# Minibinder mutations against a ribonuclease R winged-helix domain

The binder covers a surface of loops, helices and strands on a ribonuclease R winged-helix domain-containing protein from Morganellaceae, where aromatic side chains lie among arginines and other polar groups.

Target sequence: MYEEQIIKLLSEERWLCSWTLRYRLEKRYDIKITNKVLRKHLNTLENKGIVKRDPLYSRSNSIFWELVK

Starting binder: ESYKQRIINMIRKAKKAKTKEALLNALADILDVIQPGDESEEGYESEEDMIKIEEAGSILQSLFNYLRKSGSPDVMEKVKKKLSEVLKILN

The predicted pose of the binder on its target:
């Protein structure tokens, strides 16, 4: 369910860290989920090859996600 | 120094960056510090301040993306101007 919204947000903004994705989901779609639930969805999308981690500016608490294009 | 003041100081330092790469790294550092959580076990700041910090972090993420993608010669000035606006949000 929320995976469609995650994909749409990353299509509009190329790089988003997990916290910002959560914030966008709440403000744009009124979706309130925990960091744990969001991480589960991101891991699922990563395992499907739909999203990937971008390490260039990532820090230990701020991994940037992007679409696999 | 308080959590909010730390973020304010990091934004002030980011405004002093002289290169695009330095500014990108400064913004990434701020985004790394901004970790408001729904399951935060101990509040670091008042509820009002956490709302402001969340708003600031959202803007900073957009500025980072804009700076990283843009080749415009005035991108640094535009980002720094917006950083001044973010500082006003945080007071």
């Amino acid at each position: 369910m929320y995976e469609e919204q995650i994909i749409k947000l990353l299509s509009e903004e190329r790089w988003l860290c997990s916290w910002t994705l959560r914030y966008r989901l709440e403000k744009r779609y009124d979706i309130k989920i925990t960091n744990k639930v969001l991480r589960k969805h991101l891991n699922t999308l990563e395992n499907k090859g739909i999203v990937k981690r971008d390490p260039l500016y990532s820090r230990s608490n701020s991994i940037f996600w992007e679409l696999v294009k | 120094e308080s959590y909010k003041q730390r973020i304010i100081n990091m934004i002030r330092k980011a405004k002093k960056a002289k290169t695009k790469e330095a500014l990108l790294n400064a913004l990434a550092d701020i985004l790394d510090v901004i970790q408001p959580g729904d399951e935060s076990e101990e509040g670091y700041e008042s509820e009002e301040d956490m709302i402001k910090i969340e708003e600031a972090g959202s803007i900073l993420q957009s500025l980072f993306n804009y700076l990283r993608k843009s080749g415009s010669p005035d991108v640094m000035e535009k980002v720094k101007k917006k950083l001044s606006e973010v500082l006003k949000i945080l007071n």

Binder helix 2 runs past target Tyr57, Arg59 and Trp19, while helix 3 meets target Tyr23, Arg24, Trp15 and Asp54. Each candidate is made from and compared with the template, the best design so far, and mutations are always in the binder. All structures and outcomes are computed, not measured in an assay.

## Arg68→Ile

Arg68→Ile in helix 3 is predicted to be severely damaging. Isoleucine still lies against target Trp15 and Tyr57 but cannot form arginine's salt bridge to target Asp54, and packing on those rings thins elsewhere. Hydrophobic contact alone appears insufficient here.

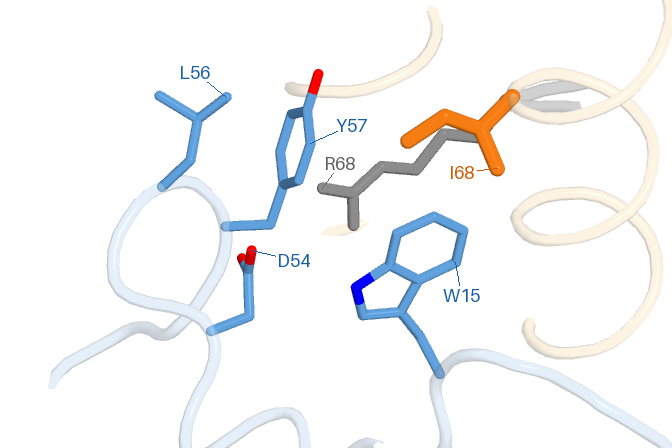
Arg68→Ile (old side chain gray, new orange) with target Trp15, Asp54 and Tyr57 (blue). Each close-up shows one of several predicted models, with close polar atoms joined by dashes; the description keeps to bonds found in a majority of the models.

## Gly37→Glu

Gly37→Glu in helix 2 scores level with the template and is not kept. Glycine only grazes target Arg22 and Asn35, and glutamate is similarly peripheral to target Asn35 and Arg39.

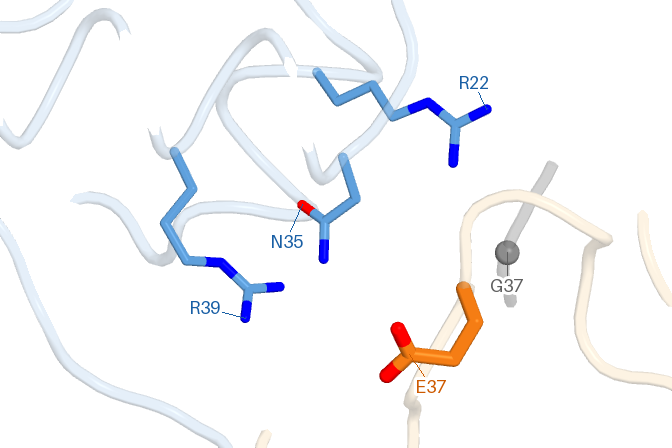
Gly37→Glu beside target Arg22, Asn35 and Arg39.

## Ala28→Lys, Ile34→Arg and Ser58→Thr

Together, Ala28→Lys, Ile34→Arg and Ser58→Thr score below the template. Lys28 gains hydrogen bonds to the target backbone but brings its positive charge near target Arg59. Arg34 gives up isoleucine's packing on target Trp19, while Thr58 still reaches target Tyr23 and Arg24. Binder Glu21 and Leu24 also lose hold of target Tyr57. Repulsion and lost packing may both contribute.

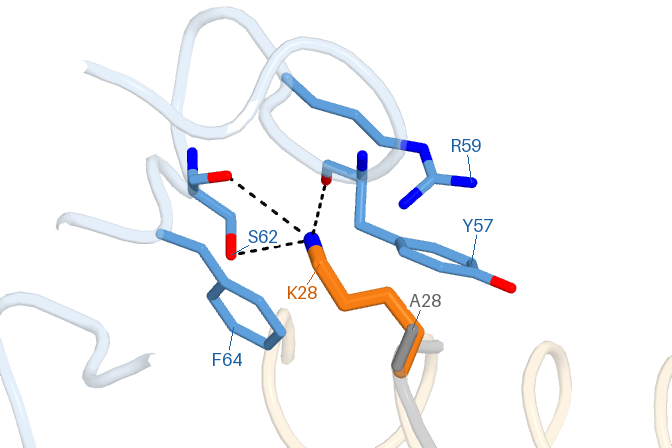
Ala28→Lys among target Tyr57, Arg59, Ser62 and Phe64.

## Glu55→Val

Glu55→Val in helix 3 is predicted to be tolerated, leaving the template unchanged. Either side chain merely brushes target Tyr23, which may explain why the charge is dispensable.

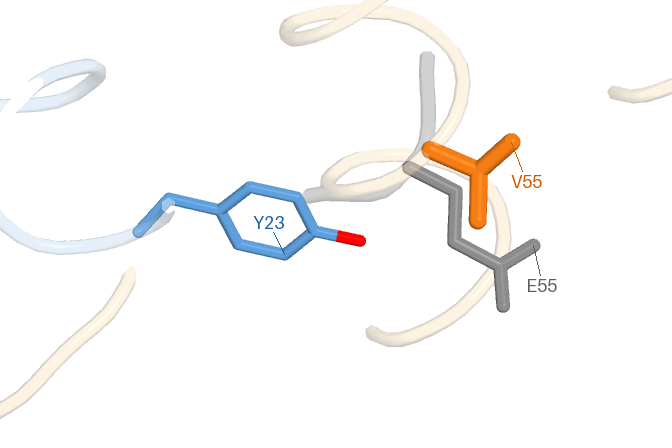
Glu55→Val near target Tyr23.

## Ile34→Gln and Glu39→Asp

Ile34→Gln with Glu39→Asp scores about the same as the template and is not adopted. Glutamine preserves the contact with target Trp19 despite its polar tip, and neither acid at position 39 engages the target closely.

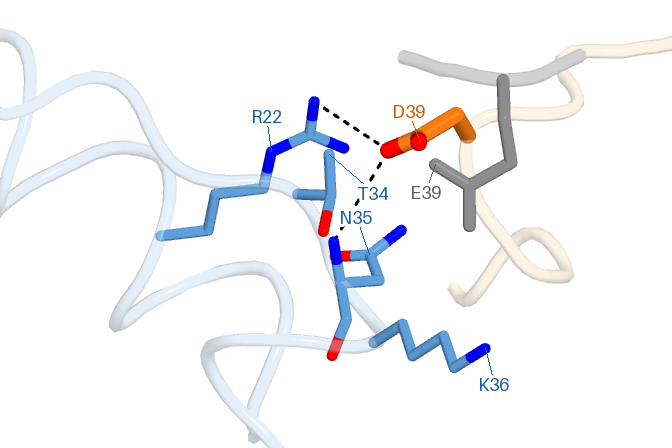
Glu39→Asp with target Arg22, Thr34 and Asn35.

## Asp38→Leu, Asn65→Leu and Arg68→Phe

The candidate carrying Asp38→Leu, Asn65→Leu and Arg68→Phe scores far below the template. The original residues form salt bridges to target Arg22 (Asp38) and Asp54 (Arg68), and a hydrogen bond to the target Trp15 backbone (Asn65). Hydrophobic side chains cannot supply these, although the binder is placed too uncertainly to describe its new contacts.

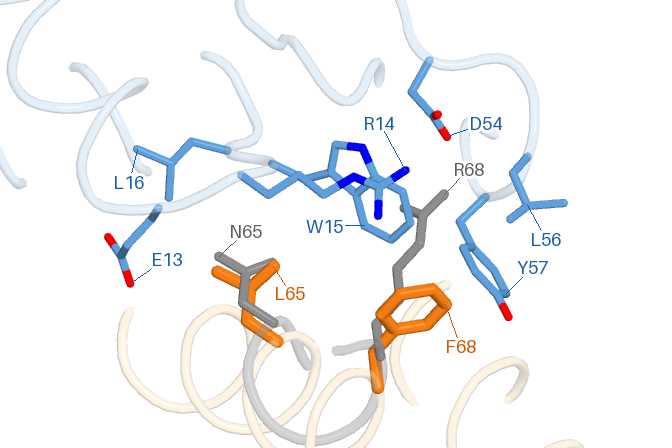
Arg68→Phe and Asn65→Leu with target Trp15, Asp54 and Tyr57.

## Ile34→Phe

Ile34→Phe in helix 2 is predicted to be advantageous and enters the template. Phenylalanine keeps the packing against target Trp19, and its backbone now hydrogen-bonds to that residue. Binder Asn65 also gains a hydrogen bond to target Glu13. A flat ring plausibly fits the indole better than a branched side chain does.

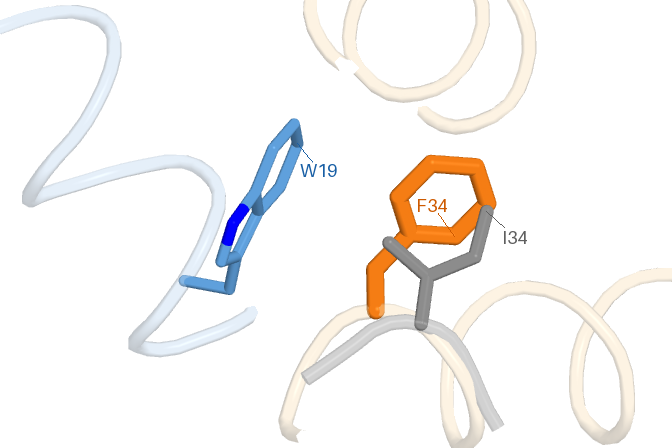
Ile34→Phe beside target Trp19.

## Leu31→Phe and Asp32→Ala

Pairing Leu31→Phe with Asp32→Ala is predicted to be damaging. Phe31 extends its packing from target Phe64 to Cys17 and Trp19, but alanine forfeits aspartate's hydrogen bonds to the target loop at Asn61 and Ser62. The backbone bond from binder Phe34 also disappears. The polar losses probably outweigh the added packing.

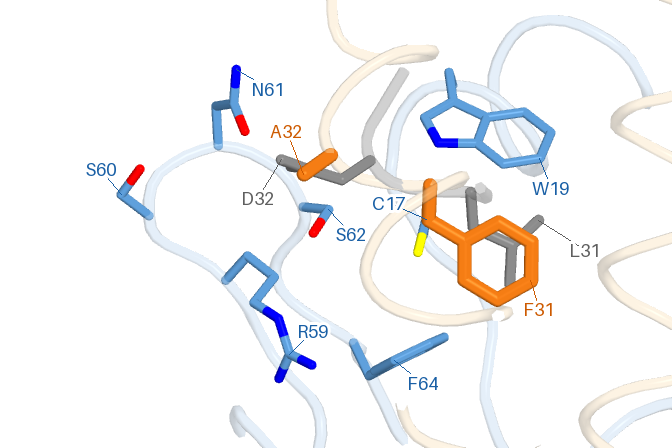
Asp32→Ala and Leu31→Phe with target Trp19, Asn61, Ser62 and Phe64.

## Asn65→Val and Arg68→Met

Asn65→Val and Arg68→Met together score far below the template. Valine touches target Glu13 but loses the hydrogen bonds to it and to the target Trp15 backbone. Methionine, like isoleucine earlier, covers target Trp15 and Tyr57 without bridging to Asp54. This again suggests that helix 3 needs polar groups here.

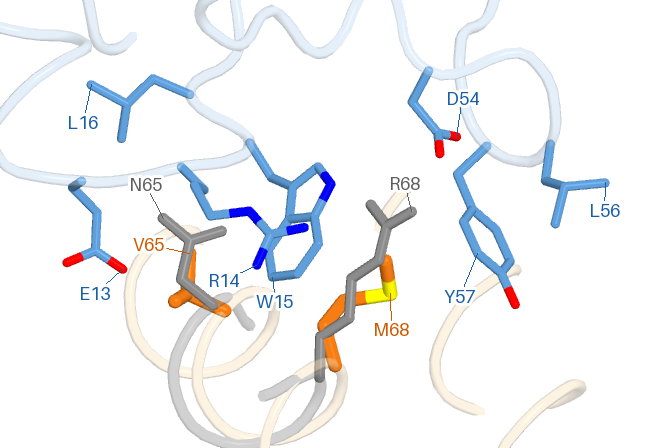
Arg68→Met and Asn65→Val with target Glu13, Trp15, Asp54 and Tyr57.

## Glu54→Met and Phe64→Arg

Glu54→Met with Phe64→Arg is predicted to be highly damaging. In the template, binder Glu54 rests on target Tyr23, and binder Phe64 nestles against target Tyr57 and the target's own Phe64. A charge may suit that aromatic cluster poorly, but the candidate yields no reliable arrangement to inspect, and the two effects are not separated.

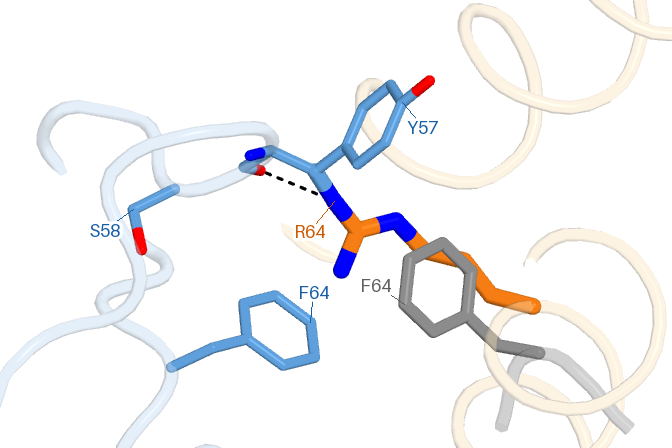
Binder Phe64→Arg with target Tyr57, Ser58 and Phe64.

## Leu24→Gln and Gly43→Val

Leu24→Gln plus Gly43→Val scores above the template, and both are carried forward. In helix 2, glutamine leans on target Tyr57 as leucine does, while loop position 43 makes no lasting target contact in either form. The contacts do not explain the gain.

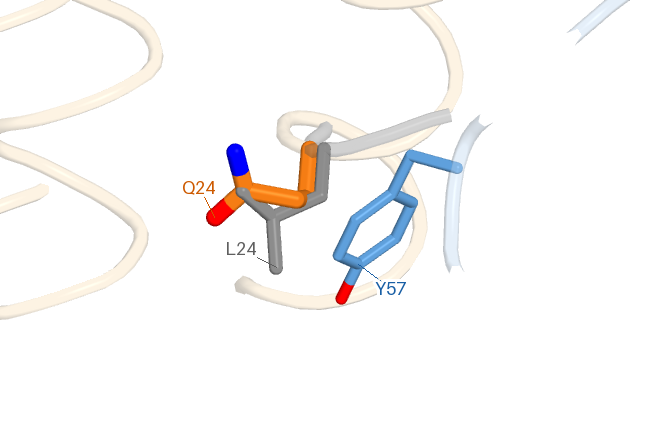
Leu24→Gln beside target Tyr57.

## Ala28→Leu and Asn65→Asp

With Ala28→Leu and Asn65→Asp, the candidate scores far below the template. No dependable complex emerges, so explanations are tentative. Aspartate lacks the amide that donates hydrogen bonds to target Glu13 and the Trp15 backbone, and it could repel that glutamate. Leucine may crowd target Tyr57 and Arg59, which alanine scarcely reaches.

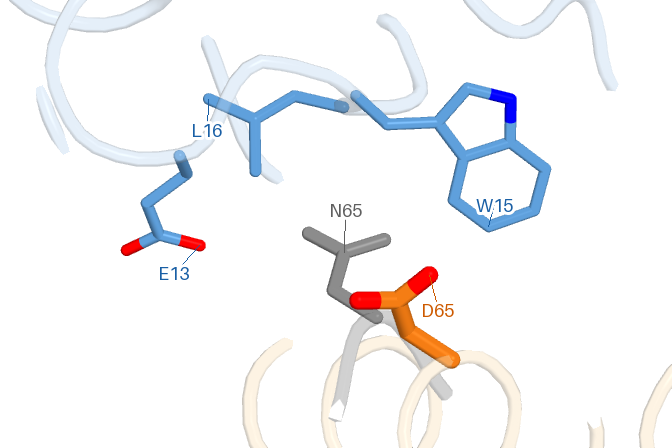
Asn65→Asp with target Glu13, Trp15 and Leu16.

## Gln24→Val, Pro36→Glu and Lys69→Val

The combination of Gln24→Val, Pro36→Glu and Lys69→Val is predicted to be advantageous and becomes the template. Val24 and Val69 retain contact with target Tyr57 and Trp15, respectively, while position 36 shifts from target Asn35 to Asn61. Binder Asp32 adds a hydrogen bond to target Asn61, and binder Glu21 and Gln35 gain aromatic contacts. Valines may suit the rings, and removing proline may relax helix 2, but no single mutation can be credited.

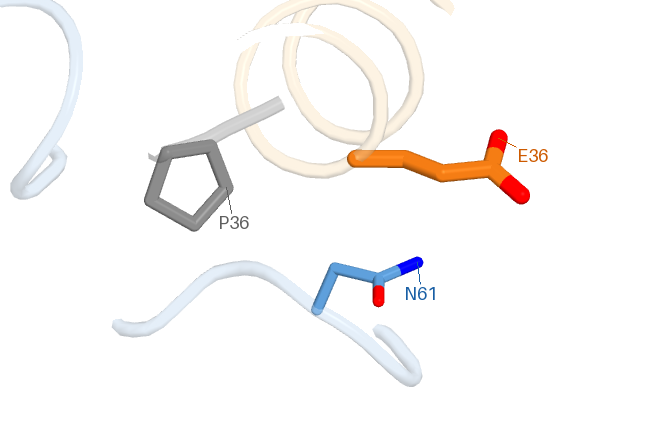
Pro36→Glu near target Asn61, with the old binder overlaid on the new pose.

## Glu36→Tyr and Ser62→Asn

Glu36→Tyr with Ser62→Asn scores below the template. Tyrosine maintains contact with target Asn61. Binder Ser62 hydrogen-bonds to target Glu13 and Arg24, whereas asparagine holds only the arginine, a possible source of the decline.

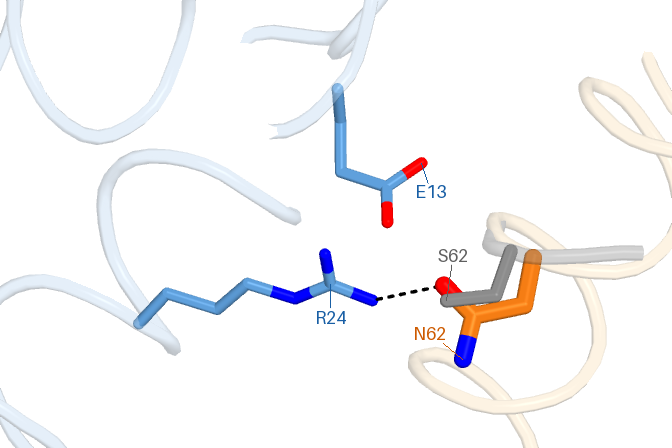
Ser62→Asn with target Glu13 and Arg24.

## Glu39→Gln

Glu39→Gln is predicted to be tolerated but is not retained. The neutral amide loses the salt bridge to target Arg39 and most contact with target Asn35, suggesting that these interactions contribute little.

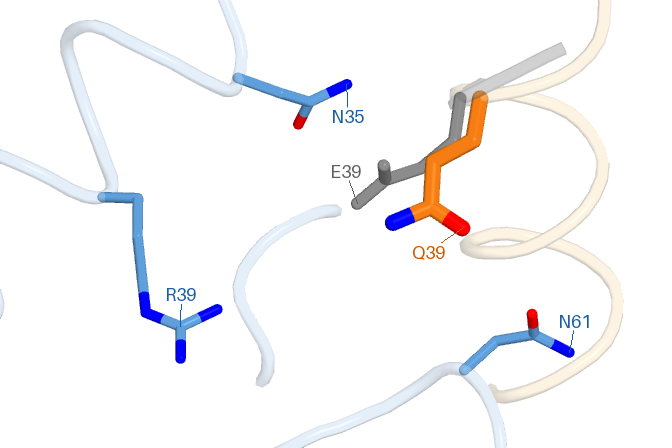
Glu39→Gln near target Asn35, Arg39 and Asn61.

## Gln35→Tyr, Gly57→Tyr and Asn65→Val

Gln35→Tyr, Gly57→Tyr and Asn65→Val are jointly predicted to be very damaging. Tyr35 trades hydrogen bonds to target Asn35 and the Trp19 backbone for bonding to target Arg39. Binder Tyr57 settles against target Trp19, which glycine hardly meets. Val65 loses the hydrogen bonds to target Glu13 and the Arg14 and Trp15 backbone, and the new aromatic contact seemingly cannot offset such losses.

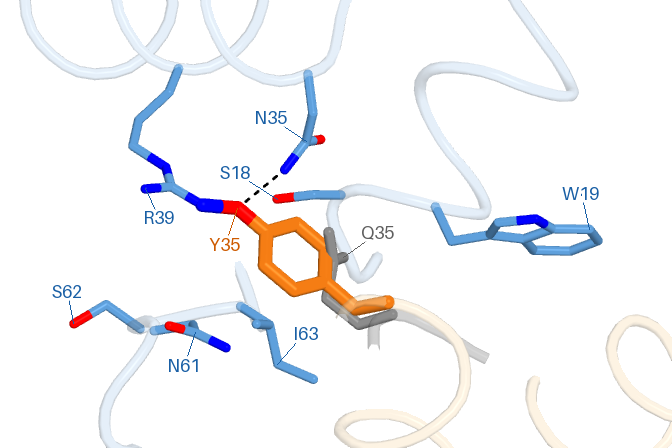
Gln35→Tyr with target Trp19, Asn35, Arg39 and Asn61.

## Leu24→Val, Ile34→Phe, Pro36→Glu, Gly43→Val and Lys69→Val

The best design overall carries these five mutations. It scores far above the starting binder, and its interface is confidently predicted.

Final binder: ESYKQRIINMIRKAKKAKTKEALVNALADILDVFQEGDESEEVYESEEDMIKIEEAGSILQSLFNYLRVSGSPDVMEKVKKKLSEVLKILN

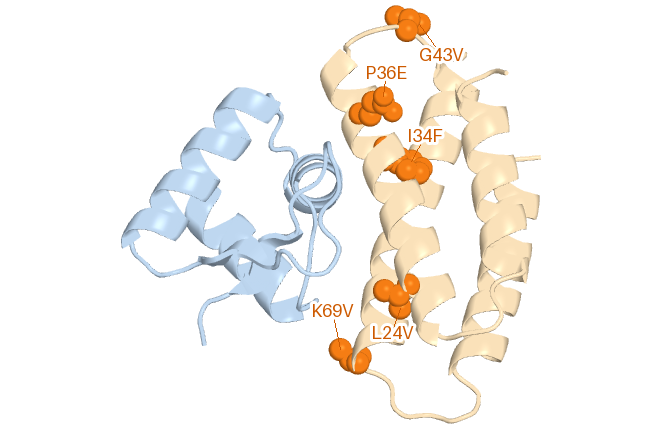
The final complex, with the target pale blue, the binder pale orange and side chains that differ from the start as orange spheres.

The predictions favor a binder that covers the target's aromatic rings while keeping specific polar contacts beside them. On helix 3, Arg68 has the clearest support, combining packing on target Trp15 and Tyr57 with a salt bridge to target Asp54. An amide at binder position 65 and a small hydroxyl at 62 appear to suit the target loop around Glu13, and an aromatic at 64 suits target Tyr57 and Phe64, although these positions change only in combinations.

On helix 2, the predictions favor phenylalanine at 34 against target Trp19. Combined mutations also support keeping binder Asp32 and Gln35 for hydrogen bonding and a small residue at 28. Valine is accommodated at 24 and, on helix 3, at 69, while positions 37, 39 and 55 accept the replacements tried.

The changes to avoid are hydrophobic replacements of the polar anchors at binder positions 32, 65 and 68 and, more tentatively, positive charge at 28 or 64 and negative charge at 65.